Sequence changes in a minibinder against a Corynebacterium DUF5655 domain-containing protein

The starting design is a 77-residue minibinder that lays its third helix across strands and neighbouring loops of a DUF5655 domain-containing protein from Corynebacterium. All structures and outcomes here are computed predictions, and none comes from an experiment.

Starting design: MSLREQALRDLEIIVKDLEPFRYIAEQVEAGKASLDDFAFFVGMVRLAYKDAGKPEVFDEHTERIKRVIDYLASLEQ

Target: MHPTEEDLAGFFGTHDTERHLYDVFAGRTLAGFPGTRVKVHRTQISFYHPRLFAAVWLPVRAVRGRPEAYVVVTFMLDRQLDSPRIVESVEPRPGRWTHHVLVSTPQEIDDELLGWVEQARQLADHG

Folding the sequences together gives this model.
């Protein structure tokens, strides 16, 4: 249900800022959605309730115009959001949109982001 | 060849180039992944490769990914 410290240390390495952002996001997500299972994969940390609804991952390389340190939060909805916070949205199949939000400060883990993640969790419950 | 057999062959090829698909491919083979589980990974991995400056590496697999999606959709009928 909860990743070990070894799992998280292995995933984040020396990316201490990104680890802190993850800890804040995961702390609020797990408090809001009891029964959420979290798994650390090689390339992302995935959140399930009981199906996958969100993931956190590290930027692969520097992208011009993006913060120096940040994580990407990904979640899937049945519609495309219209918000400047969405850096990219992709429709892998009709009626399903992945949304990608950069999180570079703890303050960006706010009620708006968590509300989107809750909607993604509700969508995933039907799977 | 069945939809399942084609999808598993497509996944094998996808994973050779797009390592982040390995976990979800294993879940599909085991019958543990939904269509939406797979679609989630598609969206996530696509952005990761675009950000890495390698969109063509991902884009070469578009038709294989569509066939896997079609297979998973067939299971939800």
């Amino acid at each position: 249900m909860h990743p070990t410290e070894e799992d998280l240390a292995g995933f984040f390495g020396t990316h201490d800022t990104e680890r802190h952002l993850y800890d804040v996001f995961a702390g609020r997500t797990l408090a809001g959605f009891p029964g959420t299972r979290v798994k650390v994969h090689r390339t992302q940390i995935s959140f399930y309730h009981p199906r996958l609804f969100a993931a956190v991952w590290l930027p692969v390389r520097a992208v011009r115009g993006r913060p120096e340190a940040y994580v990407v939060v990904t979640f899937m909805l049945d519609r495309q959001l219209d918000s400047p916070r969405i850096v990219e949205s992709v429709e892998p199949r009709p009626g399903r949109w992945t949304h990608h939000v950069l999180v570079s400060t703890p303050q960006e883990i706010d009620d708006e982001l968590l509300g989107w993640v809750e909607q993604a969790r509700q969508l995933a419950d039907h799977g | 060849m069945s939809l399942r057999e084609q999808a598993l062959r497509d996944l094998e090829i996808i994973v050779k180039d797009l390592e982040p698909f390995r976990y979800i491919a294993e879940q599909v083979e085991a019958g543990k992944a939904s269509l939406d589980d797979f679609a989630f990974f598609v969206g996530m991995v696509r952005l990761a490769y675009k950000d890495a400056g390698k969109p063509e590496v991902f884009d070469e697999h578009t038709e294989r990914i569509k066939r896997v999606i079609d297979y998973l959709a067939s299971l939800e009928q």

Binder Phe40 rests among target residues 52–55 and 74–76, while binder Met44 and Leu47 meet target Trp57. Binder Asp36, Lys50 and Asp51 form salt bridges with target Arg93, Glu88 and Arg66, respectively. Each round alters the running best, initially this design, and is compared with it.

Round 1 makes p.Val42Gly in the binder's third helix, where the valine has no stable target contact. The design ranks worse and is set aside. Glycine makes no contact either, so the cost may lie in its tendency to destabilize helices.

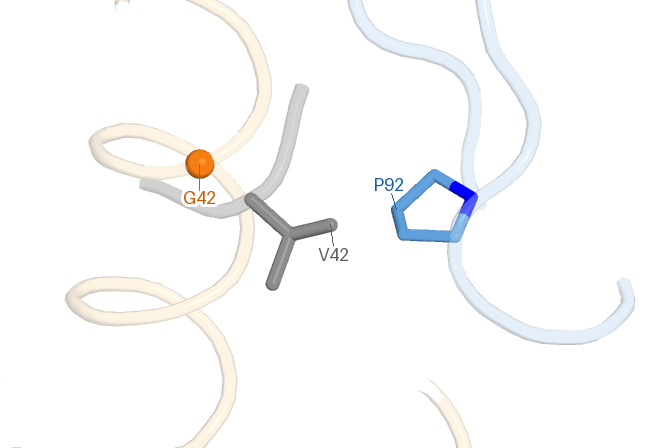
Binder p.Val42Gly near target Pro92, with the old side chain gray, the new residue orange and the target blue. Here and below, any dashes link polar atoms that lie close in one sampled model; the text counts only contacts that most of the models share.

Round 2 introduces p.Ser34Thr at a binder loop residue with no lasting hold on the target. The replacement is predicted to strengthen binding and is kept. Threonine only grazes target Arg51, but the backbones of binder Gly43 and Ala52 gain hydrogen bonds to target His100 and Arg61, suggesting a better-seated helix.

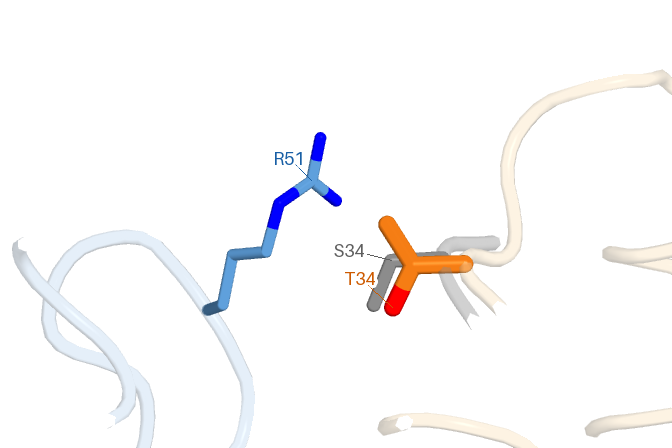
Binder p.Ser34Thr beside target Arg51.

In round 3, p.Asp36Glu lengthens an aspartate that touches target Met76 and pairs with target Arg93 and Arg96. Computed binding goes down sharply, and aspartate stays. Glutamate pairs with target Arg51 instead, and binder Ala52 loses its hydrogen bond. Since the charge is unchanged, reach probably matters here.

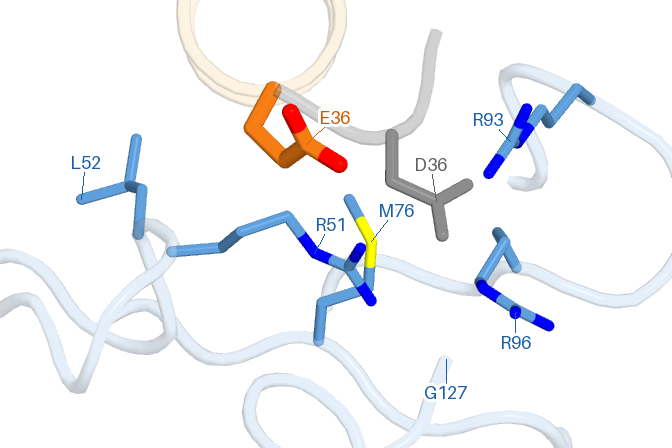
Binder p.Asp36Glu among target Arg51, Met76, Arg93 and Arg96.

Round 4 combines p.Asp36Tyr, p.Asp37Leu and p.Ala39Lys. Besides the arginine-paired aspartate, these replace a residue brushing target Arg51 and Leu52 and an alanine against target Pro92. The variant ranks far worse and is dropped. It cannot be placed reliably on the target. Removing two acids and adding a lysine near arginines may be responsible, but the effects cannot be separated.

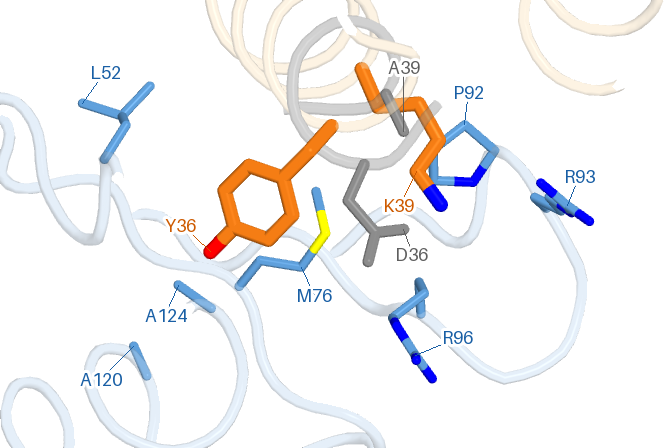
Binder p.Asp36Tyr and p.Ala39Lys with target Met76, Pro92, Arg93 and Arg96.

Round 5 tests p.Asp51Glu, where the aspartate lies against target Val63 and pairs with target Arg66. A weaker binder is expected, so the running best stands. Glutamate keeps the salt bridge but loses the valine contact, perhaps because the longer chain fits less snugly.

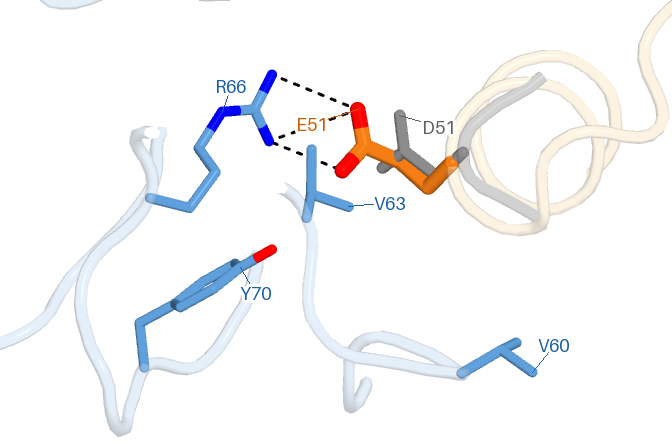
Binder p.Asp51Glu with target Val60, Val63, Arg66 and Tyr70.

In round 6, p.Met44Gln replaces a methionine resting on target Gln44 and Trp57. This is predicted to weaken binding and is not retained. Glutamine still meets the tryptophan and hydrogen-bonds to the backbone of target Thr43, while binder Asp36 loses packing against target Met76 and Arg96. The new bond may not repay the cost of burying a polar amide.

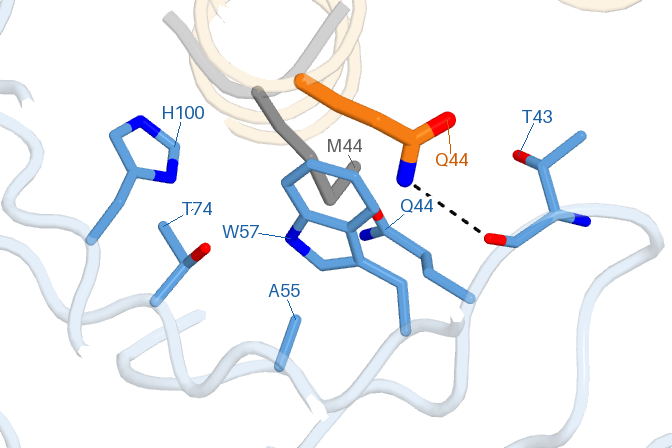
Binder p.Met44Gln with target Thr43, Gln44 and Trp57.

Round 7 applies p.Leu35Tyr to a leucine that leans on target Arg93. The design ranks much worse and is discarded. Tyrosine touches the same arginine, but the pose shifts and binder Asp36 loses its salt bridge to it, gaining one to target Arg51. The ring may be too bulky for the original arrangement.

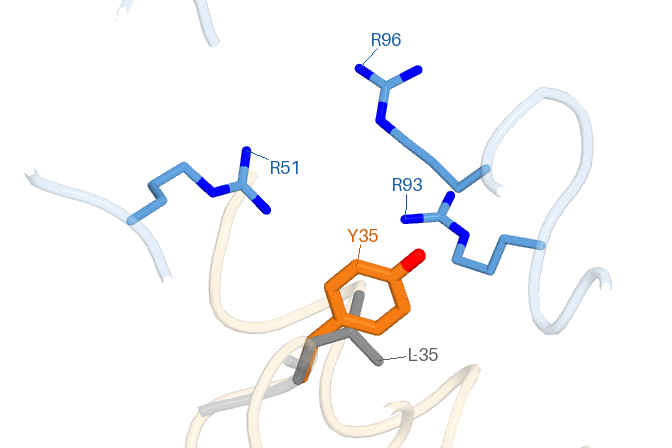
Binder p.Leu35Tyr with target Arg51, Arg93 and Arg96, the old binder superimposed on the new pose.

Round 8 makes p.Ala52Lys, at an alanine whose backbone hydrogen-bonds to target Arg61. Computed binding falls steeply, and alanine remains. Lysine finds no stable partner and the backbone bond disappears, plausibly because its positive charge repels the arginine.

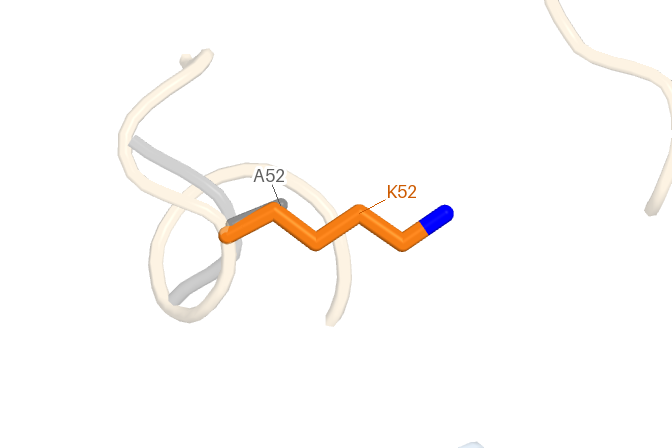
Binder p.Ala52Lys, with the old binder superimposed on the new pose and no target residue near enough to draw.

In round 9, p.Asp51Asn neutralizes the aspartate that contacts target Val63 and Arg66. The variant is expected to be a much weaker binder and is not carried forward. A hydrogen bond replaces the salt bridge, binder Gly43 loses its bond to target His100, and binder Lys54 sits near the like-charged target Arg61. Charge pairing appears important in this setting.

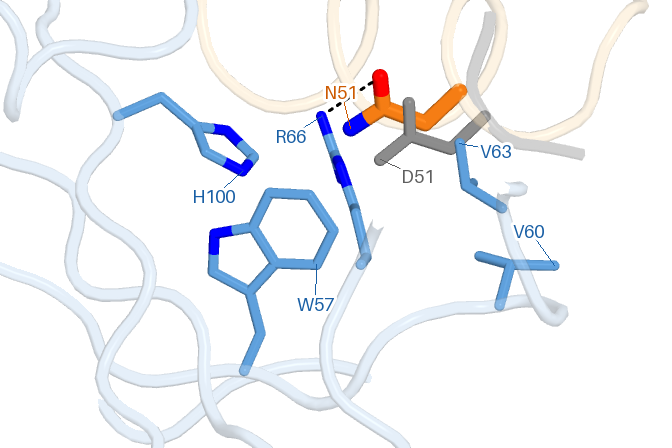
Binder p.Asp51Asn with target Trp57, Val63, Arg66 and His100.

Round 10 introduces p.Leu47Ser, shrinking a side chain that touches target Trp57, Glu88 and His100. The design ranks better and becomes the running best. Serine keeps both ring contacts and hydrogen-bonds to the glutamate, which probably favors a hydroxyl neighbour over a hydrocarbon. That apparently outweighs the loss of the binder Gly43 backbone bond and of binder Asp51's contact with target Val63.

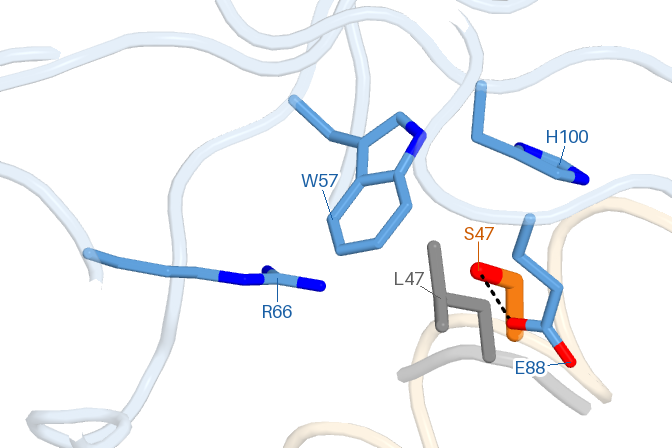
Binder p.Leu47Ser with target Trp57, Glu88 and His100.

Round 11 joins p.Leu35Val, p.Phe41Tyr and p.Ala48Met. The leucine touches target Arg93, the phenylalanine target Gln44 and Leu52, and the alanine target Trp57. Computed binding goes up, and all three are kept. Valine preserves the arginine contact, tyrosine adds a hydrogen bond to target Gln44, and methionine reaches target Thr43 as well as the tryptophan. Either addition could help, but no replacement can be credited alone.

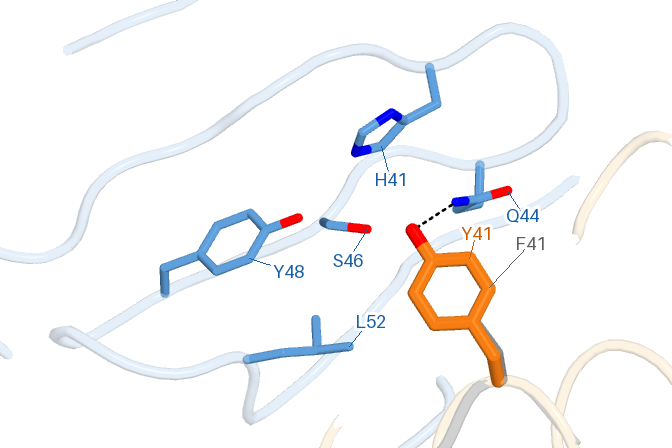
Binder p.Phe41Tyr with target His41, Gln44 and Leu52.

Round 12 combines p.Asp37Glu, p.Gly43Glu and p.Ile69Ala. The aspartate lightly contacts target Arg51 and Leu52, the glycine skims target Val90, Pro92, Thr98 and His100, and the isoleucine meets target Arg93. The set ranks worse and is dropped. Binder Glu37 and Glu43 hydrogen-bond to the target's Leu52 backbone and His100, respectively, but binder Glu43 also approaches target Glu88, and binder Ala69 loses contact. Charge repulsion and lost packing are both possible causes.

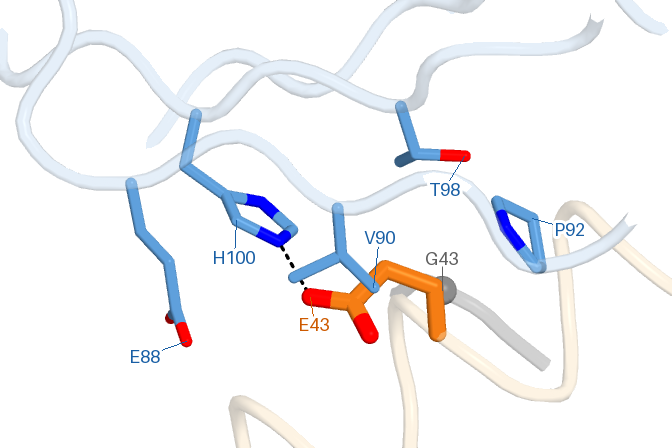
Binder p.Gly43Glu with target Glu88, Val90, Thr98 and His100.

Round 13 changes that same glycine alone, with p.Gly43Asp. Binding is predicted to weaken, so glycine stays. Aspartate hydrogen-bonds to target Thr98 and His100, yet binder Val42 and Arg46 lose contact with target Pro92 and Val90, and binder Ser47 loses its bond to target Glu88. An acidic side chain here seems to disturb its neighbours, consistent with the previous round.

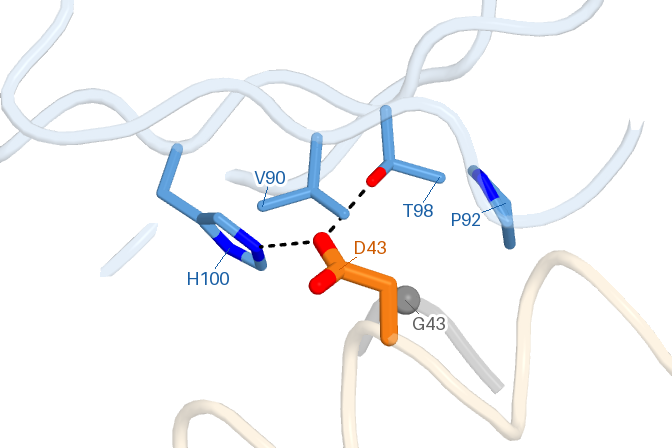
Binder p.Gly43Asp with target Val90, Pro92, Thr98 and His100.

In round 14, p.Phe40Asn removes the ring nestled among target Leu52, Phe53, Ala54, Ala55, Thr74, Phe75 and Met76. Computed binding goes down, and phenylalanine is retained. Asparagine reaches only the leucine and methionine, and is probably too small and polar for this largely hydrophobic patch.

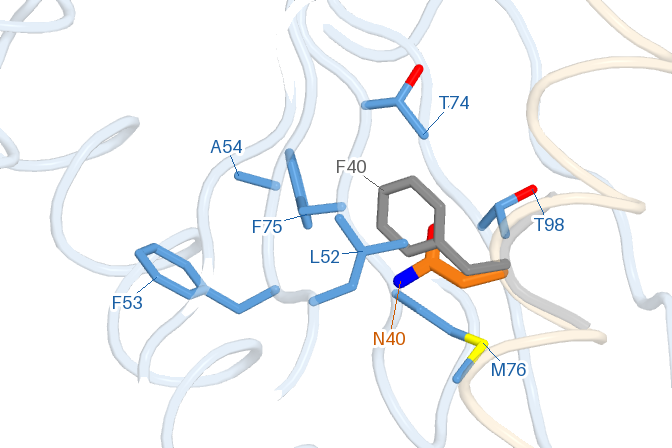
Binder p.Phe40Asn with target Leu52, Phe53, Phe75 and Met76.

Round 15 brings together p.Asp51Asn, p.Glu60Arg and p.Ile69Met. The aspartate pairs with target Arg66 but now also lies near target Glu88, the glutamate has no stable target contact, and the isoleucine touches target Arg93. Predicted binding is essentially unchanged, and the running best stands. Binder Asn51 meets target Trp57 and Pro59 and hydrogen-bonds with target Val60, Arg61 and Tyr70. Binder Met69 moves to target Pro92, while binder Arg60 stays free. The asparagine's new partners may offset the lost salt bridge, unlike in round 9, although both the background and the accompanying replacements differ.

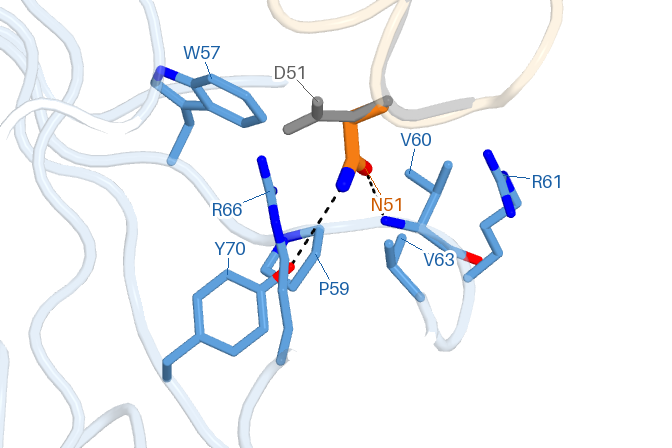
Binder p.Asp51Asn with target Trp57, Val60, Arg61, Arg66 and Tyr70.

Round 16 tests p.Arg46His at an arginine lying against target Val90. The variant ranks about the same and is not adopted. Histidine keeps that contact, and binder Glu19 gains packing against target Arg42. The position seems to provide packing that either side chain can supply.

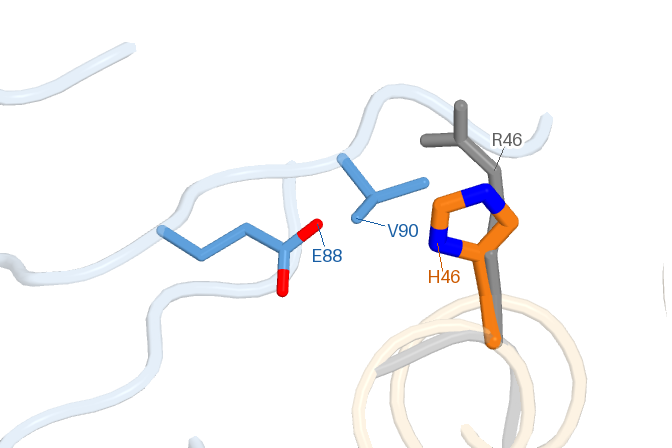
Binder p.Arg46His with target Glu88 and Val90.

The best design overall is that of round 11, carrying p.Ser34Thr, p.Leu35Val, p.Phe41Tyr, p.Leu47Ser and p.Ala48Met. It ranks far better than the start, and its interface is predicted with confidence.

Final design: MSLREQALRDLEIIVKDLEPFRYIAEQVEAGKATVDDFAFYVGMVRSMYKDAGKPEVFDEHTERIKRVIDYLASLEQ

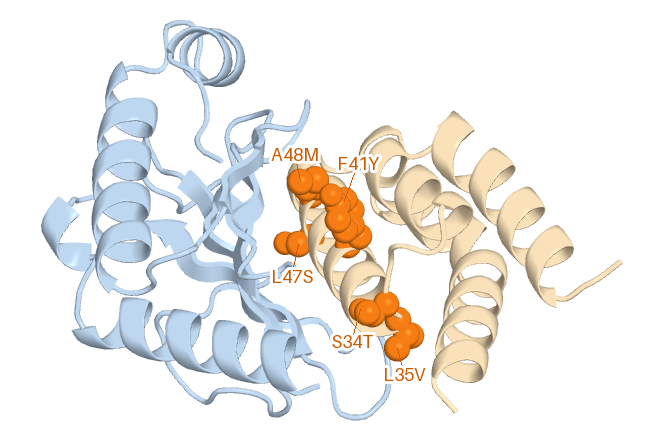
The final complex, with the target pale blue, the binder pale orange and side chains that differ from the start as orange spheres.

Against this target, the predictions favor a helix with a hydrophobic centre and short acids toward either end. Binder Phe40 fills the patch around target Phe53 and Phe75, and binder Met44 covers target Trp57. Binder Asp36 pairs with target Arg93 and Arg96, and binder Asp51 with target Arg66. A small hydroxyl side chain at binder position 47 suits target Glu88, threonine is preferred to serine at binder position 34, and binder Val35, Tyr41 and Met48 are favored as a group.

Within the binder, the predictions disfavor lengthening either aspartate, placing polar amides at 40 or 44, or introducing tyrosine at 35, glycine at 42, an acid at 43 or lysine at 52. Neutralizing position 51 is tolerated only in a design where it finds other partners. A new hydrogen bond is no guarantee of better predicted binding when the packing around it is lost.